# Side chains at the interface between a minibinder and Gp15

The target was the bacteriophage Gp15 protein from Clostridia.

Target sequence: MTALFDALPQCAEIDGVLYELNTDYRVALCIITAFEDASLADFEKQCIMIKLLYITPPPDMEKAAEIAVKFLNCGEENGDDGEAPLYSFTKDAPFIYSAVSGVCGADVLEKPLHWYRFSAYFRDIREDAFFSRLIYLRRGVRTGKLSPEERRAAASLSNYMSVPSAGFEENADAAEFMSLLKMGEKEGIFD

Starting binder sequence: MTKLQRLREEYRALEEKMIEEGATEEDVRRFKALEMEIFEELARLIEEKQQSPAGREFQRLARRR

Modelled complex:
Amino acid sequence: MTALFDALPQCAEIDGVLYELNTDYRVALCIITAFEDASLADFEKQCIMIKLLYITPPPDMEKAAEIAVKFLNCGEENGDDGEAPLYSFTKDAPFIYSAVSGVCGADVLEKPLHWYRFSAYFRDIREDAFFSRLIYLRRGVRTGKLSPEERRAAASLSNYMSVPSAGFEENADAAEFMSLLKMGEKEGIFD
Amino acid sequence: MTKLQRLREEYRALEEKMIEEGATEEDVRRFKALEMEIFEELARLIEEKQQSPAGREFQRLARRR
Repeated sequence: MTALFDALPQCAEIDGVLYELNTDYRVALCIITAFEDASLADFEKQCIMIKLLYITPPPDMEKAAEIAVKFLNCGEENGDDGEAPLYSFTKDAPFIYSAVSGVCGADVLEKPLHWYRFSAYFRDIREDAFFSRLIYLRRGVRTGKLSPEERRAAASLSNYMSVPSAGFEENADAAEFMSLLKMGEKEGIFD
Repeated sequence: MTKLQRLREEYRALEEKMIEEGATEEDVRRFKALEMEIFEELARLIEEKQQSPAGREFQRLARRR
């Protein structure tokens, strides 16, 4: 326990100054769902990331962004193979929360949890979780390598098979905060 | 039209000019200033939403006391 706690980053050092980070996984998920939002320009995604991750945003935004990306990437060890993602934190949130809660043995929505710890649970999601079955079927549809039985299963789950930023079902305070961000953007910010 | 919309329109227009006509030193300085202004406006909008009841509850759950 002590070694795990001691290994978890809480601050970033930039030009000799320490900047405290918002390390709770809910903050990281808000940033990730903003990155999934195609209506945001890339620099706007970076601005949102910096504003949300740092308690007090550093003046050197380029270094702040580099550290922020590294912080977010330390939660996922799987390499990006250049293919479209098989899941969305925006669309699949209820299934992800259920699967992660099953691993950690508690409702992750009730208490603060460092992003690195959430990410470790996410990596350890059981193969028999519903979320894992969705990923398996989505991959099979994409590659064309499903058996007839599996094709019927995918057809029966057709509502869950696409990975767009389709409507998000309400299921926690992370979703509530993302609605808050999206409401600000919807008030005539984009054509 | 919101302040953010005006900034985005100016940003896009300057970006198009810089691509089509080449960037001057003045264009580059203005472009960087626009990026900072957009960041400040986004930060202001986020802070405004964080002060709502939903935003305060989110921060309570995400932060240690």

All structures and binding outcomes here were computed, and none was measured.

## Contacts with the target's Lys51 and Arg26

The first mutant carried E47R in the binder's second helix, where Glu47 lay against the target's Lys51 and formed a salt bridge with it. Summed up briefly, predicted binding was far worse. The mutant could not be placed reliably on the target. Arginine probably turned an attraction between opposite charges into a repulsion between positive ones.

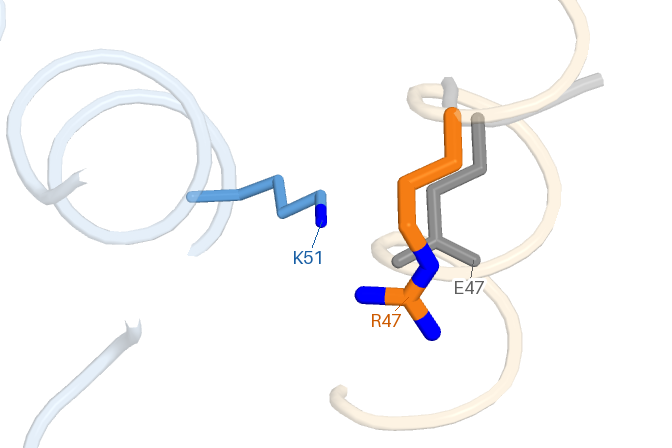
E47R beside the target's Lys51, overlaid on the earlier design's pose, with the old side chain gray, the new one orange and the target blue. These views use one predicted model apiece and draw its polar contacts as dashes; the text goes by what most predictions agree on, which may be fewer bonds.

L61V changed the binder's third helix, where Leu61 rested on the target's Arg26 and made a backbone hydrogen bond to it. The outcome was a large predicted loss of binding, with no trustworthy bound arrangement. Valine is shorter than leucine and branches next to the backbone, so it may have both lost reach and suited the helix less well.

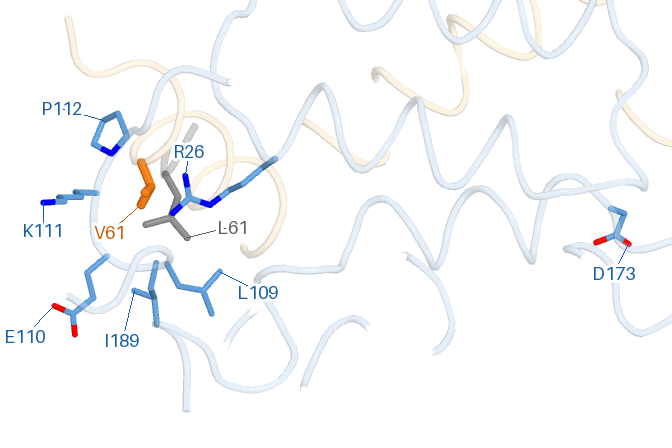
L61V with target residues including Arg26, Leu109, Glu110 and Lys111.

## The binder's first and second helices

Y11H replaced Tyr11, which leaned on the target's Phe43 from the binder's first helix. According to the structural model, the swap greatly increased binding, and this mutant became the best design so far. Yet His11 made no lasting contact with the target, so the contacts did not explain the gain. The smaller ring may have let the rest of the binder settle more favorably.

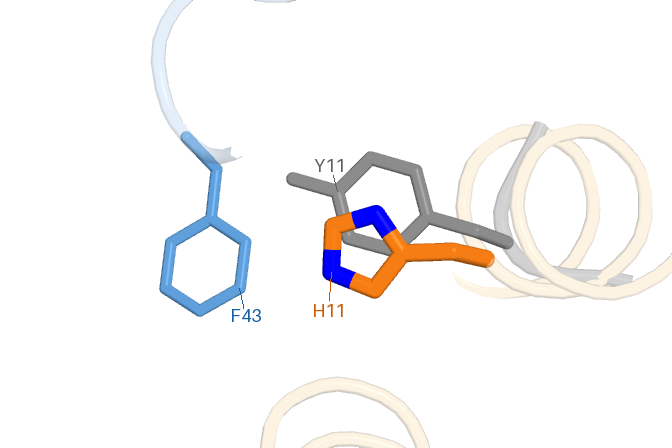
Y11H and the target's Phe43.

With His11 in place, K49Y altered the second helix, where the binder's Lys49 touched the target's Ile189. In short, the prediction was much worse, and the mutant's position on the target was uncertain. A rigid aromatic ring may have been harder to accommodate here than a flexible, charged chain.

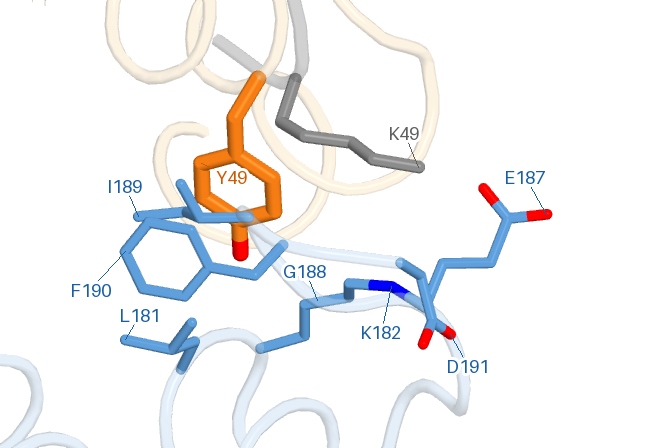
K49Y overlaid on the earlier design's pose, with target residues including Leu181, Lys182, Ile189 and Phe190.

## The patch around the target's Val27

F58Y added a hydroxyl to Phe58, a ring on the binder's third helix that nestled against the target's Arg26, Val27 and Leu181. The computed result was a steep drop in binding, and no dependable complex emerged. The hydroxyl may have crowded this largely nonpolar contact, or been buried without a hydrogen-bonding partner.

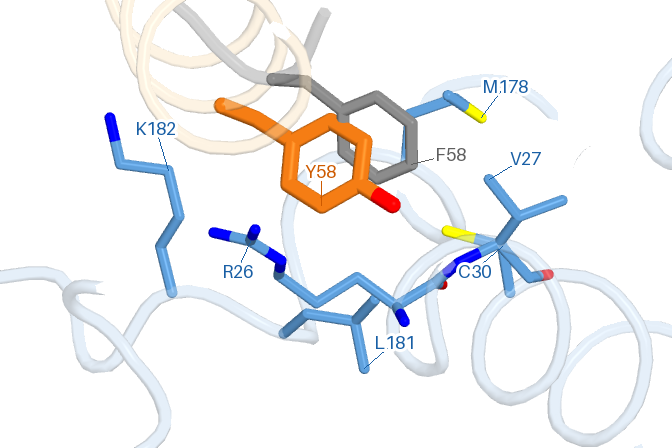
F58Y with target residues including Arg26, Val27, Cys30 and Leu181.

F58L exchanged the same ring, with the same target neighbors, for a branched aliphatic chain. The model indicated that this sharply decreased binding, and again it found no convincing placement. Since leucine is also nonpolar, hydrophobicity alone seemed insufficient: the ring's size and flat shape probably mattered.

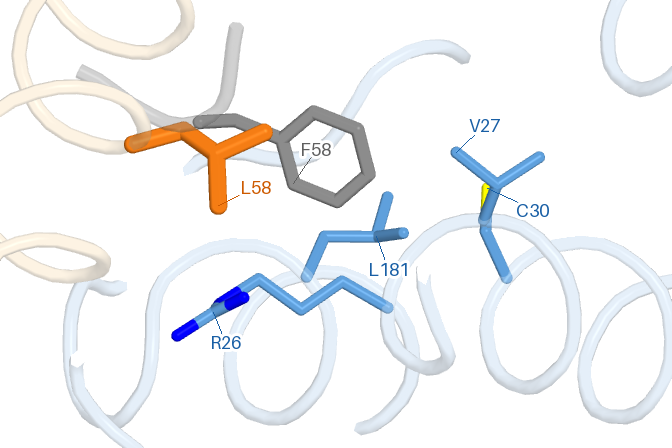
F58L overlaid on the earlier design's pose, with the target's Arg26, Val27, Cys30 and Leu181.

F58Q put a flexible amide where the binder's ring had met the target's Arg26, Val27 and Leu181. The computed verdict was far worse, with the binding arrangement unresolved. Glutamine gave up both aromatic shape and nonpolar character. Together, these mutants suggested a site closely fitted to phenylalanine, and Phe58 stayed.

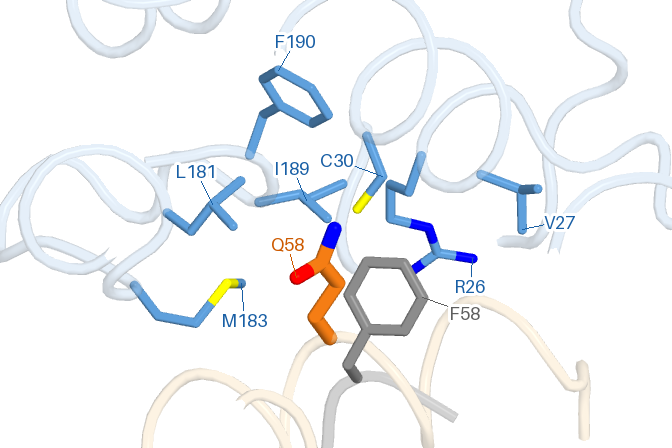
F58Q with target residues including Arg26, Val27, Cys30 and Leu181.

## The second helix along the target's Phe43 and Lys51

E35M removed the charge of the binder's Glu35, which lay against the target's Phe43. It led to a large loss of predicted binding, and the mutant had no well-defined position on the target. Methionine would ordinarily suit an aromatic neighbor, so that contact offered no explanation. The acid may have helped to orient the binder or keep this edge exposed to water.

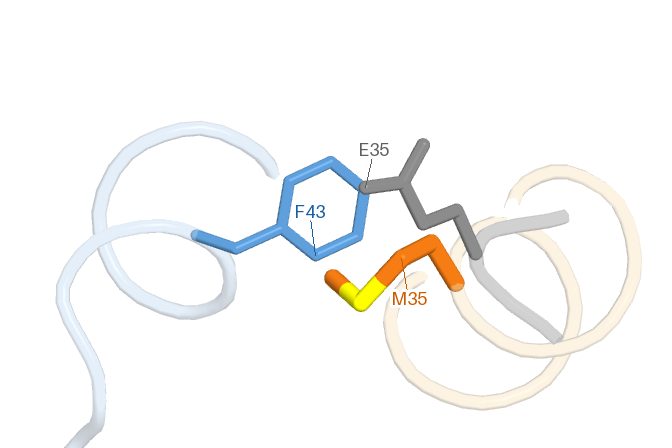
E35M overlaid on the earlier design's pose, beside the target's Phe43.

A43S added a hydroxyl to the binder's Ala43, which sat against the target's Lys51. In the model, the swap increased binding, and the mutant, carrying both Y11H and A43S, became the best design so far. Ser43 still touched Lys51, while the binder's Leu61 lost its backbone hydrogen bond to the target's Arg26. A small polar group may have suited the lysine's surroundings, although no new hydrogen bond appeared to account for the gain.

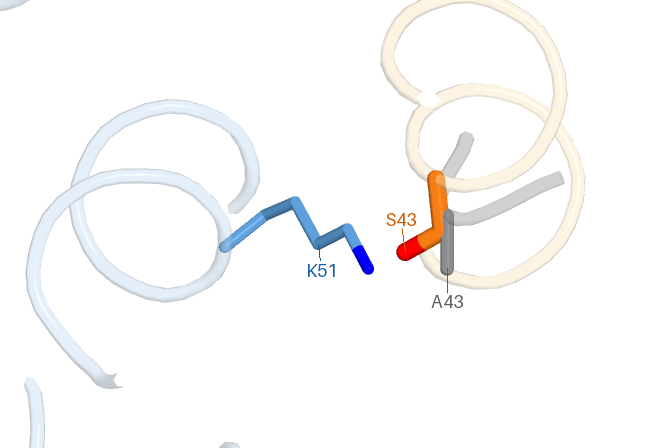
A43S beside the target's Lys51.

S43E then replaced that serine, in contact with the target's Lys51, with a longer, acidic side chain. Put simply, predicted binding was much worse, and the model could not settle on a complex. An opposite charge next to a lysine was evidently not enough. As alanine and serine both fitted, glutamate was probably too large, and it may also have repelled the binder's own Glu47.

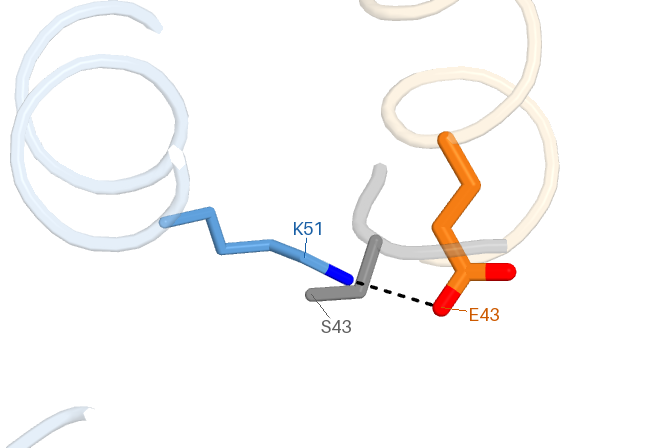
S43E beside the target's Lys51.

E47D shortened the binder's Glu47, which both rested against the target's Lys51 and paired with its charge. The outcome was no real change in predicted binding, so Glu47 was retained. Asp47 kept the salt bridge but lost the close packing. Taken with E47R, this suggested that negative charge mattered more here than side-chain length.

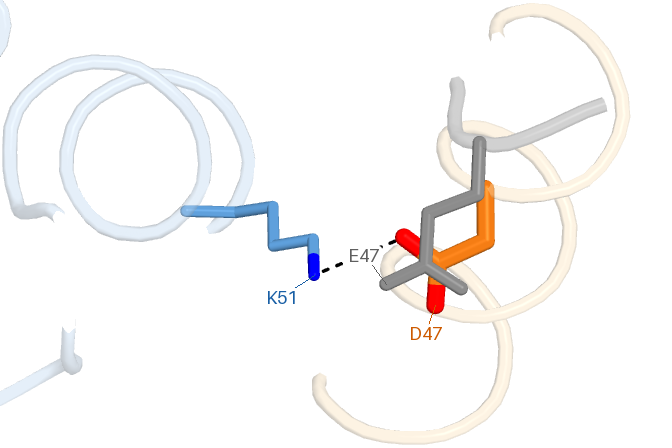
E47D beside the target's Lys51.

## The rim of the interface

L4S made a small polar residue of Leu4, on the binder's first helix, which only grazed the target's Glu44. According to the model, it greatly weakened binding. Ser4 had no persistent target contact, and the binder's Leu42 lost touch with the target's Ile48. Leu4 may therefore have acted indirectly, supporting the binder's helices so that other side chains were held in position.

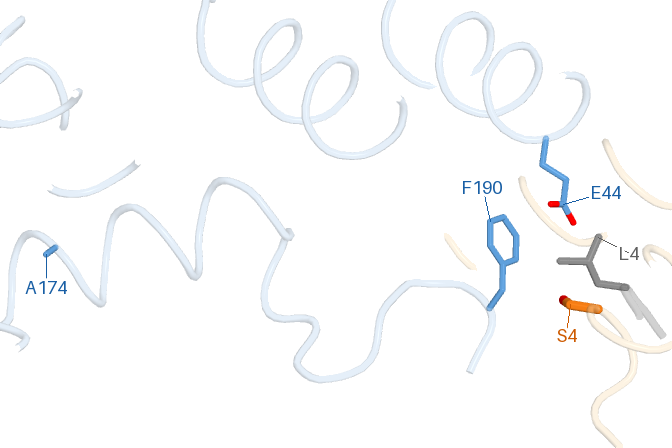
L4S with the target's Glu44, Ala174 and Phe190.

M36A trimmed Met36, on the binder's second helix, which just brushed the target's Met61. In a word, the prediction was neutral, and the swap was not kept. Ala36 made no regular contact with the target, suggesting that the methionine's faint touch had contributed little.

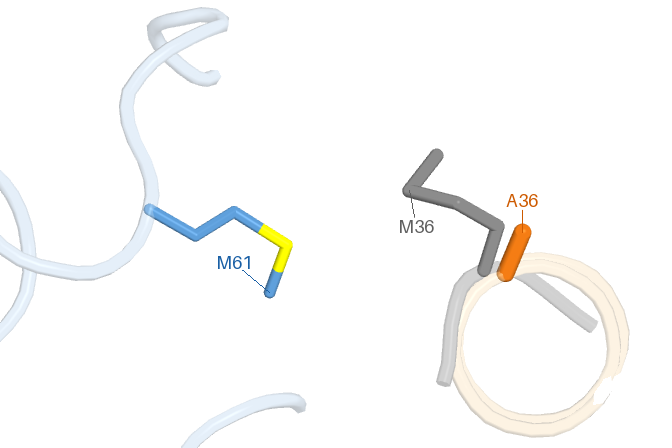
M36A and the target's Met61.

L45M changed Leu45, a residue on the same binder helix with no consistent target contact. The result was essentially unchanged predicted binding, and Leu45 remained. Met45 reached the target's Met178, but only marginally. Trading one nonpolar chain for another of similar size probably added too little buried surface to matter.

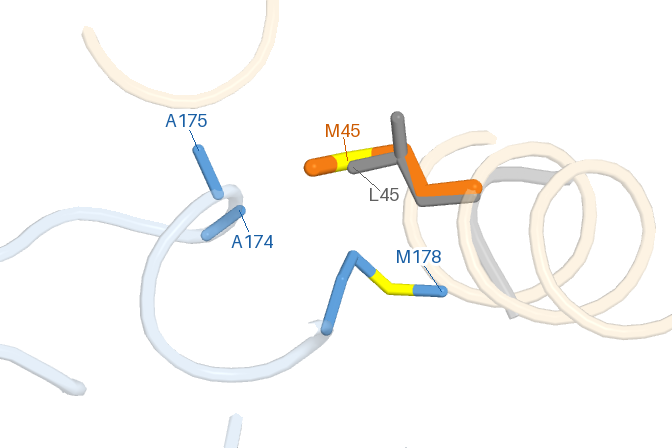
L45M with the target's Ala174, Ala175 and Met178.

## The nonpolar face of the second helix

F39M replaced the binder's Phe39, whose ring sat among the target's Cys47, Ile50, Lys51, Pro57 and Met61. The structural model showed a large decrease in binding. Met39 kept Cys47 and picked up the target's Phe43, but left the other neighbors behind.

The change also spread along the binder. Its Arg8 gained a hydrogen bond to the backbone of the target's Ser39, and its Ile38 met the target's Glu44, while its Leu42 and Leu61 parted from the target's Ile48 and Arg26, respectively. The broad ring had probably anchored the binder, and the contacts gained without it did not compensate.

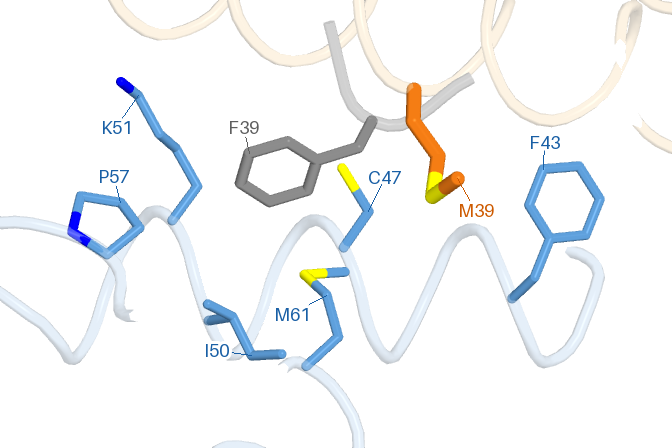
F39M with the target's Phe43, Cys47, Ile50, Lys51, Pro57 and Met61.

I46L moved the branch point of the binder's Ile46, which fitted against the target's Ile48, Lys51 and Leu52. In brief, modelled binding was far worse. Leu46 kept Lys51 and Leu52 but traded Ile48 for the target's Ile189 and Phe190, and the binder's Phe39 lost the target's Ile50. Although the two side chains are isomers, leucine's shape apparently disturbed the central packing, and its new neighbors were no substitute.

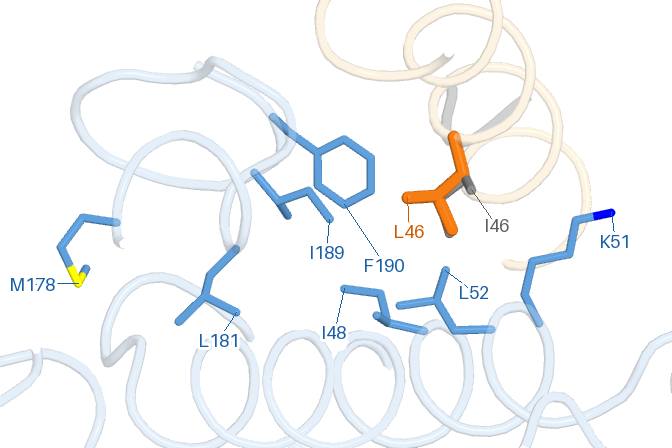
I46L with target residues including Ile48, Lys51, Leu52, Ile189 and Phe190.

## The flanks of the second helix

K49E reversed the charge of the binder's Lys49, which had no stable target contact in the best design so far. The outcome was no appreciable change in computed binding, and Lys49 stayed. Glu49 touched the target's Leu181 and Lys182. Elsewhere, the binder's Leu61 regained its backbone hydrogen bond to the target's Arg26, while its Phe39 lost the target's Lys51. These shifts may have been minor or offset one another. Alongside K49Y, tested before Ser43 was introduced, this suggested that the position tolerated a flexible chain of either charge more readily than a bulky ring.

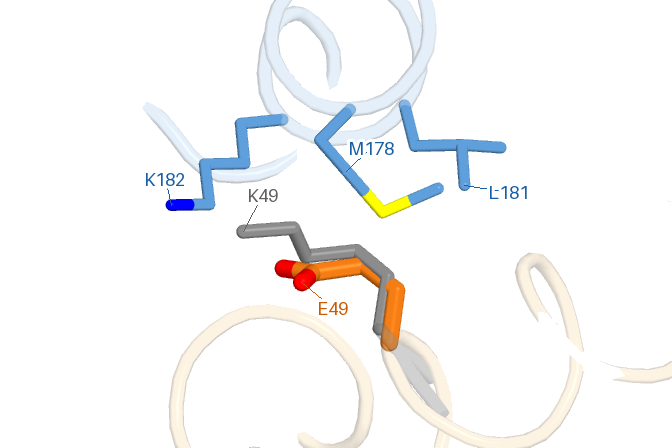
K49E with the target's Met178, Leu181 and Lys182.

M36I put a branched side chain in place of the binder's Met36 and its glancing contact with the target's Met61. According to the model, binding was about the same, and the swap was not adopted. Ile36 had no sustained target contact, although the binder's Phe58 picked up the target's Leu181. As with alanine, the likely reason was that position 36 lay too far out to influence the interface much.

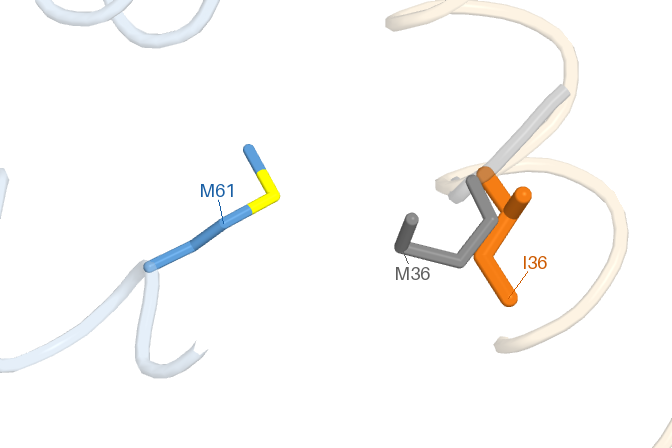
M36I and the target's Met61.

## The interface as a whole

The best design overall carried Y11H and A43S. Its predicted binding was far better than that of the starting design, and its interface was modelled with confidence.

Final binder sequence: MTKLQRLREEHRALEEKMIEEGATEEDVRRFKALEMEIFEELSRLIEEKQQSPAGREFQRLARRR

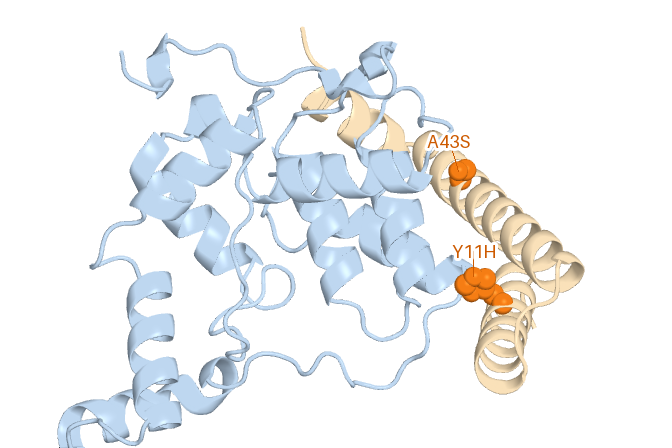
The whole final complex, with the target pale blue, the binder pale orange and the side chains that differ from the start shown as orange spheres.

The predictions favored precisely shaped nonpolar side chains at the center of the interface. The binder's Phe39 filled the site around the target's Cys47, Ile50, Pro57 and Met61, while its Ile46 fitted against the target's Ile48 and Leu52. On the third helix, the binder's Phe58 covered the target's Arg26, Val27 and Cys30, with its Leu61 also against Arg26. Even conservative swaps at these positions were strongly disfavored. The binder's Ile38, Leu42 and Ala62 added packing, and its Arg8 formed a salt bridge with the target's Glu44, but none of these was varied.

Beside the target's Lys51, the predictions favored an acid of either length at binder position 47 and a small residue, preferably serine, at 43. Near the target's Phe43, they favored histidine over tyrosine at binder position 11 and glutamate over methionine at 35. Binder positions 36 and 45 accepted the nonpolar alternatives tried, and 49 accepted either charge.

The swaps to avoid, by these predictions, were those that reshaped the binder's nonpolar anchors, put a positive charge at 47, introduced glutamate at 43 or tyrosine at 49, or shrank Leu4, which seemed to matter despite hardly meeting the target.